# Reshaping a nanobody against ribosomal protein bS16

Our target is small ribosomal subunit protein bS16, from Myxococcia.

Target sequence: MTTIRLRRSGGRNEPYYQVVVADSRRARNGRCLEQLGHYAPRGSKSFAIDRERLAFWVQRGARLSRTVAELVARHPAPTEAPAASAAPAAQG

Starting nanobody, numbered sequentially along the chain: EVQLVESGGGLVQAGGSLRLSCAASGSVSNILFMGWYRQAPGKQRVVVASILNGGDTYYSNSVKGRFTISRDNAKNTVYLQMNSLKPEDTAVYYCWLEKLGGPAYWGQGTQVTVSS

Co-folded model of the target and the binder:
Amino acid sequence: MTTIRLRRSGGRNEPYYQVVVADSRRARNGRCLEQLGHYAPRGSKSFAIDRERLAFWVQRGARLSRTVAELVARHPAPTEAPAASAAPAAQG
Amino acid sequence: EVQLVESGGGLVQAGGSLRLSCAASGSVSNILFMGWYRQAPGKQRVVVASILNGGDTYYSNSVKGRFTISRDNAKNTVYLQMNSLKPEDTAVYYCWLEKLGGPAYWGQGTQVTVSS
């Protein structure tokens, strides 16, 4: 089973994670199939993921770990402008 | 392009329940997530619950055990059953849909107010 999960790479006081595609039959800290992004929960508090490559793997049956699913949901993709009815000027 | 229409918000006393609905129309193929965000006054919009294509669900810790997300694939509708409501659940709740590879789409929002 292919999963998309975090792999820790930061030091003890500076946690930093890679978002990786891994085969569940291989060692957790061994070779990954692809690196999709990164997550820095402290310091810059940044999260980045290649959504095109995420889509590629999900379409082929990859499952997101709970933590990766939470991160993707918290950092939504860029949106198209809201439909005109969704943004009345008065509420805006 | 996708349109999202929310319903079900309102005023309720603490301990009460509400059920939110969000109907999606338009180009509703290749969905990664559907779900709900909320924005309390003066706060950032934050995820409340999501449901992945395939049925896996996620809930924020503040709503686990109280809220349930579900999806009716035939109607392209997502629901949020909100039980045991607390004043801190007061917010505008937004339906949200993200396609594989993007983009994301948002509803207009529905106000939920929980009085003590």

Every structure and binding effect here is computed, and would need an experiment to confirm it.

## CDR2 and the glycines of CDR3

We begin with Y58N, G102A and Y105N in the binder, and the predicted consequence for complex formation is a loss. Y58 originally rests against target E70, while G102 and Y105 only graze the target. The variant cannot be placed reliably, so we have no new contacts to read. Losing the ring at 58 may matter, but we cannot separate the three substitutions.

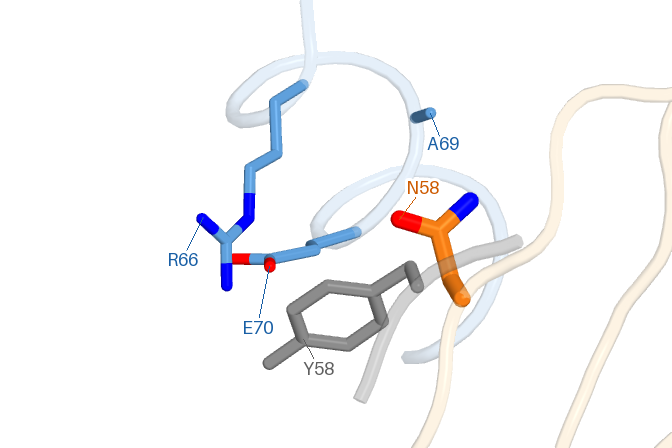
Binder Y58N beside target R66, A69 and E70, with the old side chain gray, the new one orange and target residues blue. Only one of the repeated predictions is pictured each time, with dashes for its possible hydrogen bonds; some don't hold up in repeat predictions, and the text doesn't count them.

When G101K is introduced into the starting design, predicted binding weakens. The glycine lies just within reach of target R51, E52 and A55, and the lysine variant has no dependable bound structure. Perhaps the loop needs a backbone shape that glycine adopts more easily than other residues.

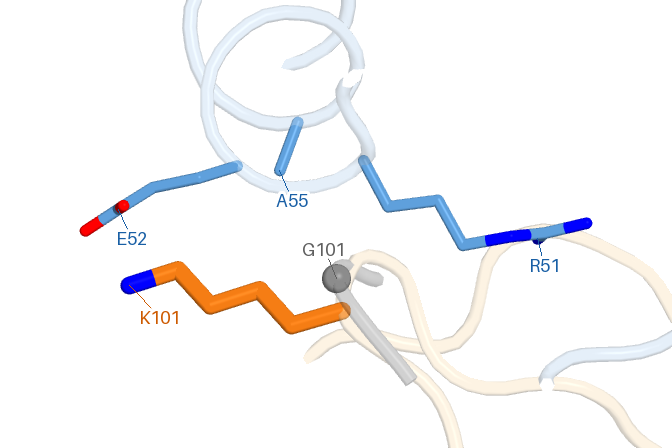
Binder G101K near target R51, E52 and A55.

## The aromatic patch and its neighbours

Predicted binding for the variant with F33Y, Y58F and Y59P is stronger than for the starting design. Binder F33 leans on target V72; tyrosine keeps that contact, reaches A73 and hydrogen-bonds to the backbone of A69. At binder position 58, phenylalanine extends the packing from target E70 to R66 and A69. Neither residue at 59 holds a steady contact. Broader coverage of this helix plausibly explains the gain, and we carry all three substitutions forward.

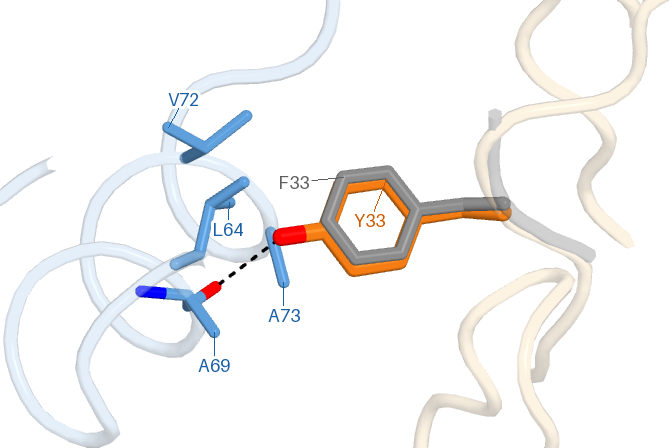
Binder F33Y among target L64, A69, V72 and A73.

Next come F58Y, E98L and L100H, and the computed result is a large loss. In the best design so far, F58 covers the helix, E98 forms a salt bridge with target R51 and a hydrogen bond to the backbone of target A77, and L100 sits against target A55, V58 and Q59. The variant finds no convincing fit. Leucine can make neither of E98's polar interactions, although the other substitutions may contribute too.

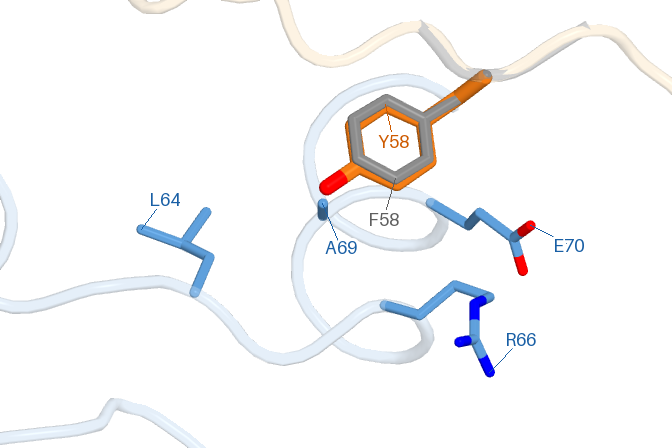
Binder F58Y, overlaid on the earlier pose, with target L64, R66, A69 and E70.

## Along CDR3

When G101S goes into the best design so far, predicted binding drops sharply. Glycine's light contacts with target R51 and A55 give way to an uncertain placement. Serine is small and uncharged, so bulk and charge alone seem unlikely to explain this position.

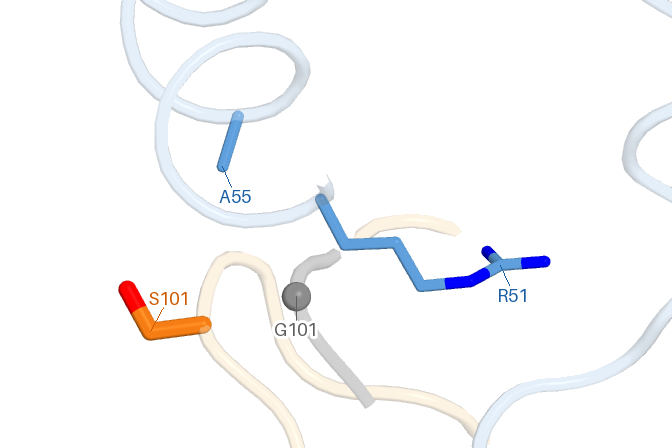
Binder G101S near target R51 and A55.

Binding for the A104S variant is predicted to be much stronger than for the best design so far. Alanine rests on target A77, and its backbone hydrogen-bonds to that of target P78. Serine keeps the backbone pairing and replaces the packing with a hydrogen bond to the A77 backbone. A small hydroxyl seems well suited to the exposed main chain of this target loop. We keep S104.

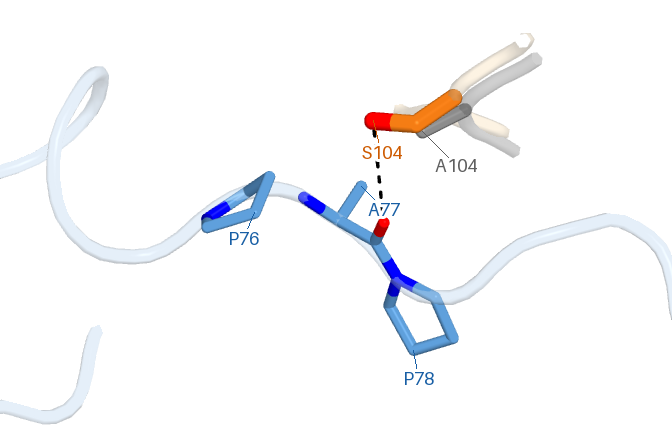
Binder A104S beside target P76, A77 and P78.

## CDR2 and the other loops

For N53Y, the predicted effect on complex formation is essentially nil. The asparagine has no lasting contact, whereas tyrosine meets target V58 and hydrogen-bonds to the backbone of target A62. Binder L52 also settles against target L64. The contacts do not explain why this brings no gain, and we stay with N53.

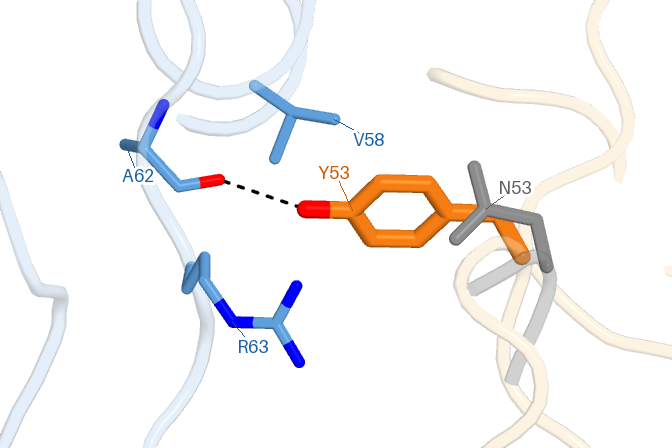
Binder N53Y with target V58, A62 and R63.

When we introduce L52P, D56N and S104G, modelled binding is greatly weakened. Beforehand, L52 and D56 only brush target A69 and R63, respectively, while S104 makes its hydrogen bonds; afterwards, the binder's position is unclear. Glycine removes the hydroxyl, and proline could distort CDR2. Either might be responsible.

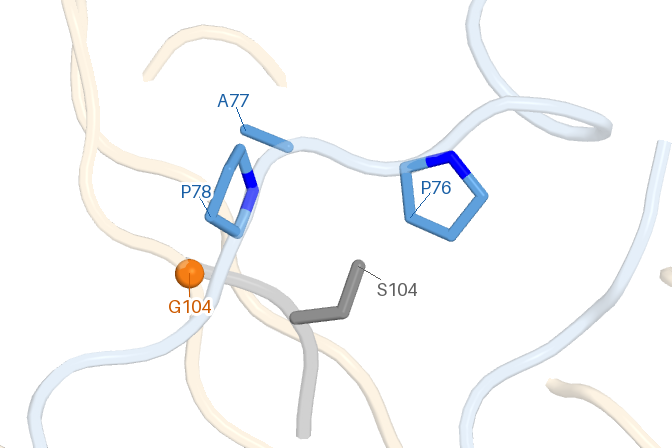
Binder S104G beside target P76, A77 and P78.

Predicted binding with Y33D, L52M and S104L is far below that of the best design so far. No trustworthy complex emerges. Aspartate puts a charge where a ring covered the nonpolar target residues A69, V72 and A73, and leucine swaps the hydroxyl at 104 for bulk. Both look unfavorable, though we cannot rule out an effect of methionine at the lightly engaged position 52.

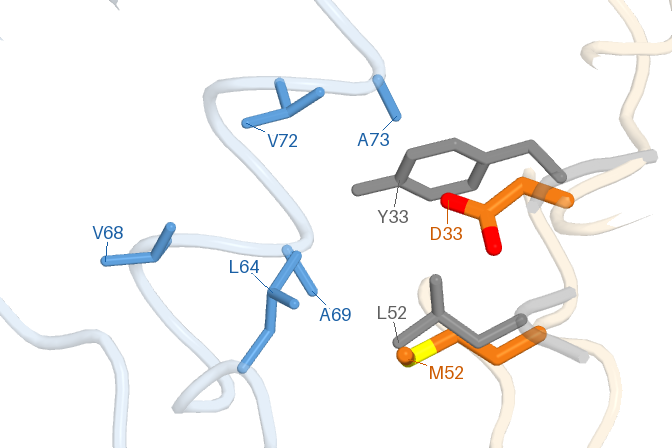
Binder Y33D and L52M, overlaid on the earlier pose, with target L64, V68, A69, V72 and A73.

## The middle of CDR3

Now take G101N: the computed consequence is a large loss. Again, glycine's faint contacts with target R51 and A55 are replaced by an unresolved fit. Lysine, serine and asparagine have each cost predicted binding on their own, which strengthens the case for a role in loop shape.

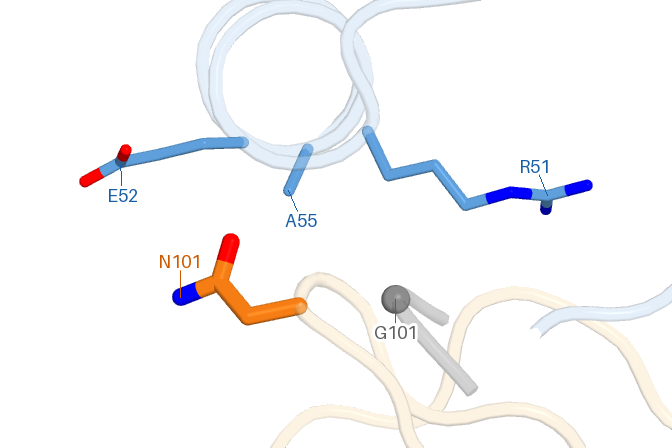
Binder G101N near target R51, E52 and A55.

When P103R is introduced, binding is expected to be much weaker. Proline lies against target T79 and E80, and the arginine variant has no reliable arrangement. Arginine could in principle pair with target E80, but proline's compact ring and restricted backbone may be worth more.

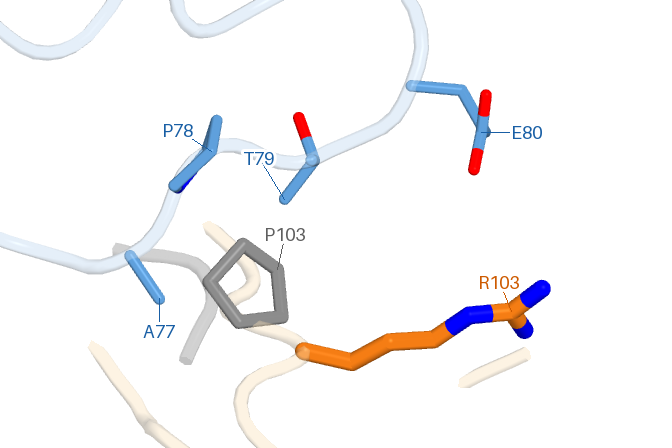
Binder P103R alongside target A77, P78, T79 and E80.

Modelled binding for the variant with D56A, G101L and G102D is far lower than for the best design so far. All three original residues touch the target only lightly, yet the variant cannot be positioned with confidence. Lost contacts explain little here; replacing both glycines may keep CDR3 from bending as it needs to.

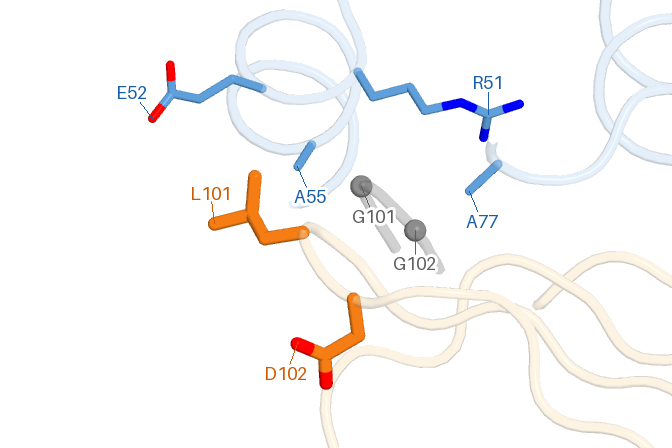
Binder G101L and G102D with target R51, E52, A55 and A77.

## Where CDR1 meets CDR2

L52H brings a large predicted loss in complex formation. Leucine merely skims target A69, and the histidine variant yields no dependable structure. So slight a contact leaves the size of the effect unexplained.

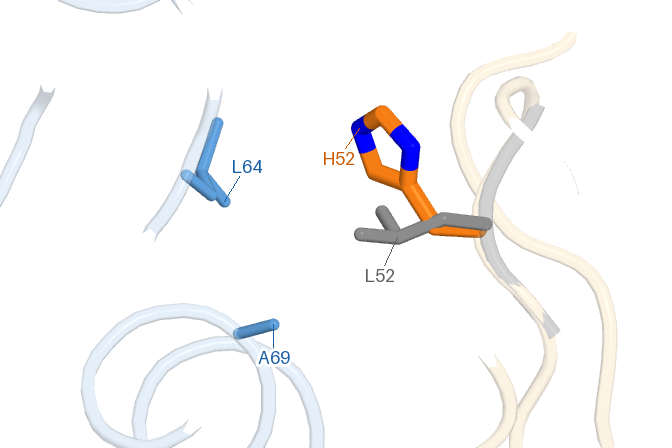
Binder L52H, overlaid on the earlier pose, near target L64 and A69.

When Y33F, L52D and N53Y enter together, predicted binding improves. F33 gives up the hydrogen bond to target A69 but adds target L64 to its packing. D52 has no steady contact, so leucine is evidently not indispensable there. Y53, replacing an unengaged asparagine, lies against target V58, R63 and L64 and hydrogen-bonds to the backbones of A62 and L64. Binder T57 also gains a backbone hydrogen bond with target R66.

Remember that N53Y alone made no clear difference. Its neighbours may now let it sit more snugly, but the credit belongs to the combination, and we carry all three forward.

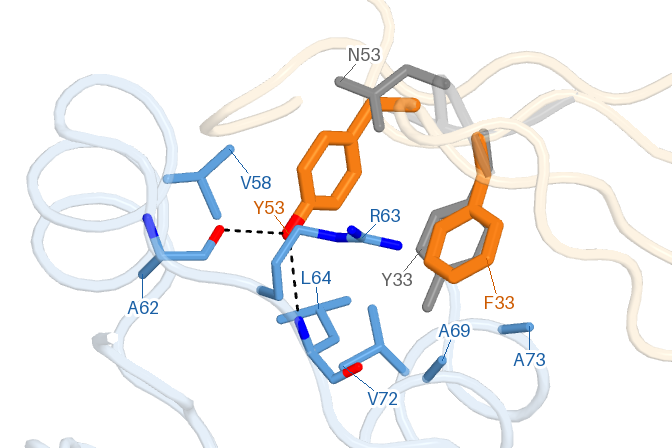
Binder Y33F and N53Y with target V58, A62, R63, L64, A69, V72 and A73.

## Across the binding face

With F33V, G101L and P103M, predicted binding is lower than for the best design so far. Valine reduces the ring's broad packing to a glancing contact with target V72. Methionine loses proline's contacts with target T79 and E80 and scarcely reaches A77. L101 does settle against target E52 and A55, so a side chain can fit there, but the combination is a net loss.

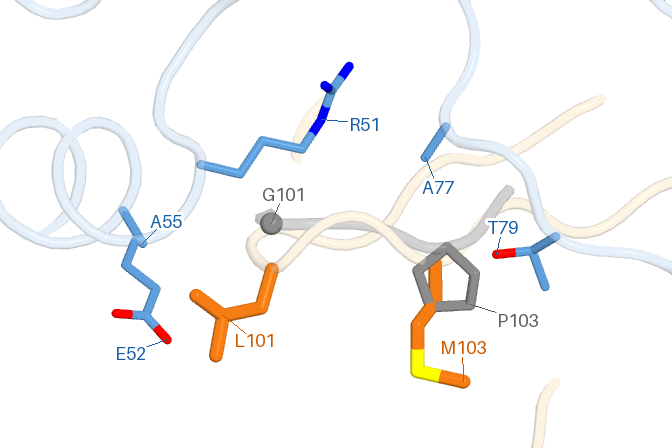
Binder P103M and G101L, with the old binder overlaid on the new pose, near target R51, E52, A55, A77 and T79.

For L32M, Y53I and S104P, the computed consequence is a large loss. The variant has no credible placement. L32 was only marginally involved, but isoleucine removes the ring and hydroxyl at 53. Proline at 104 lacks both serine's hydroxyl and a backbone NH, which could undo the bonds to target A77 and P78.

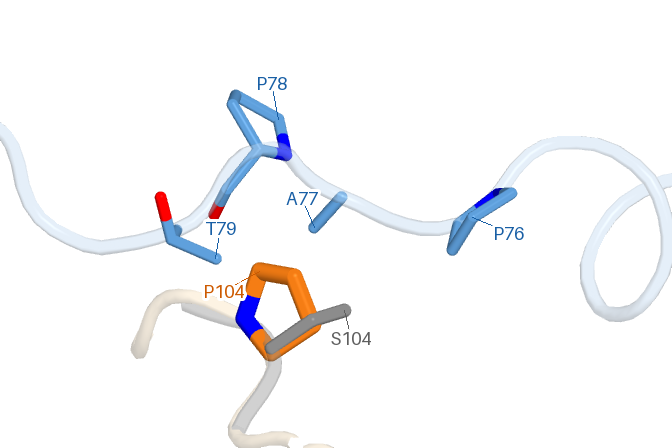
Binder S104P, overlaid on the earlier pose, beside target P76, A77, P78 and T79.

When E98I is introduced alone, predicted binding falls steeply. Glutamate pairs with target R51 and hydrogen-bonds to the backbone of target A77. An isoleucine side chain can do neither, and the bound structure becomes uncertain. Together with the earlier variant containing E98L, this suggests that nonpolar bulk cannot stand in for those interactions.

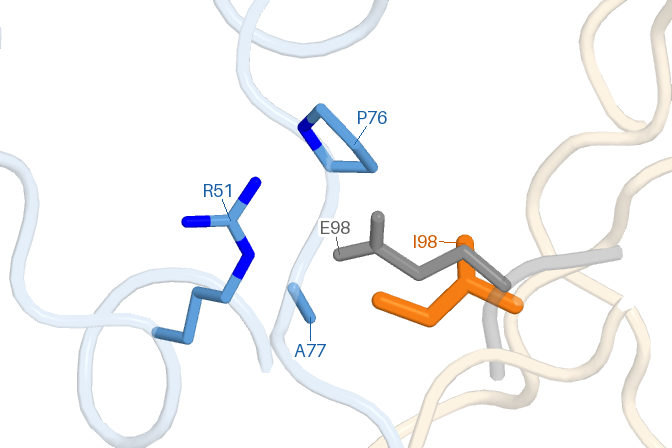
Binder E98I, overlaid on the earlier pose, with target R51, P76 and A77.

## The whole interface

The best design overall carries L52D, N53Y, Y58F, Y59P and A104S, with position 33 back at phenylalanine. It is predicted to bind far better than the start, through a confidently modelled interface.

Final sequence: EVQLVESGGGLVQAGGSLRLSCAASGSVSNILFMGWYRQAPGKQRVVVASIDYGGDTFPSNSVKGRFTISRDNAKNTVYLQMNSLKPEDTAVYYCWLEKLGGPSYWGQGTQVTVSS

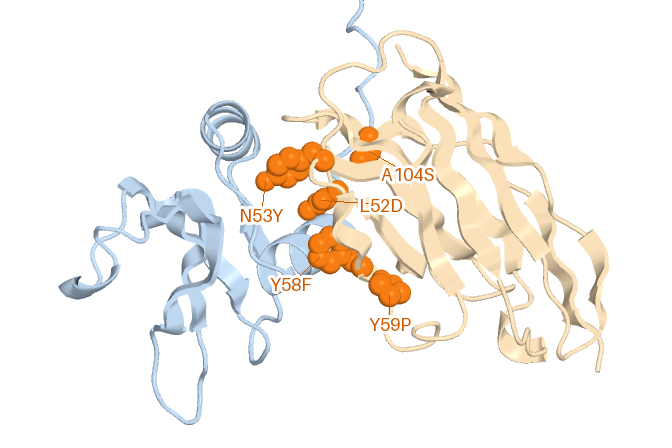
The final complex, with the target pale blue, the binder pale orange and side chains that differ from the start as orange spheres.

So what does this target want? The predictions favor aromatic rings at binder positions 33 and 58, covering the target helix from R66 to A73. They favor tyrosine at 53, reaching the target backbone at A62 and L64, when binder F33 and D52 accompany it.

In CDR3, they favor glutamate at 98 opposite target R51, glycine at 101, proline at 103 and a small hydroxyl at 104 for the backbone of target A77. Supporting contacts in the model include binder D56 paired with target R63, binder L100 against target A55, V58 and Q59, and binder Y37, W96 and W106 around target P76, though none is tested alone.

The predictions argue against a nonpolar residue at binder position 98, a small or charged one at 33, histidine at 52, and replacing G101 or P103. They also favor caution with residues that make little contact, since these may shape the loops that carry the interface.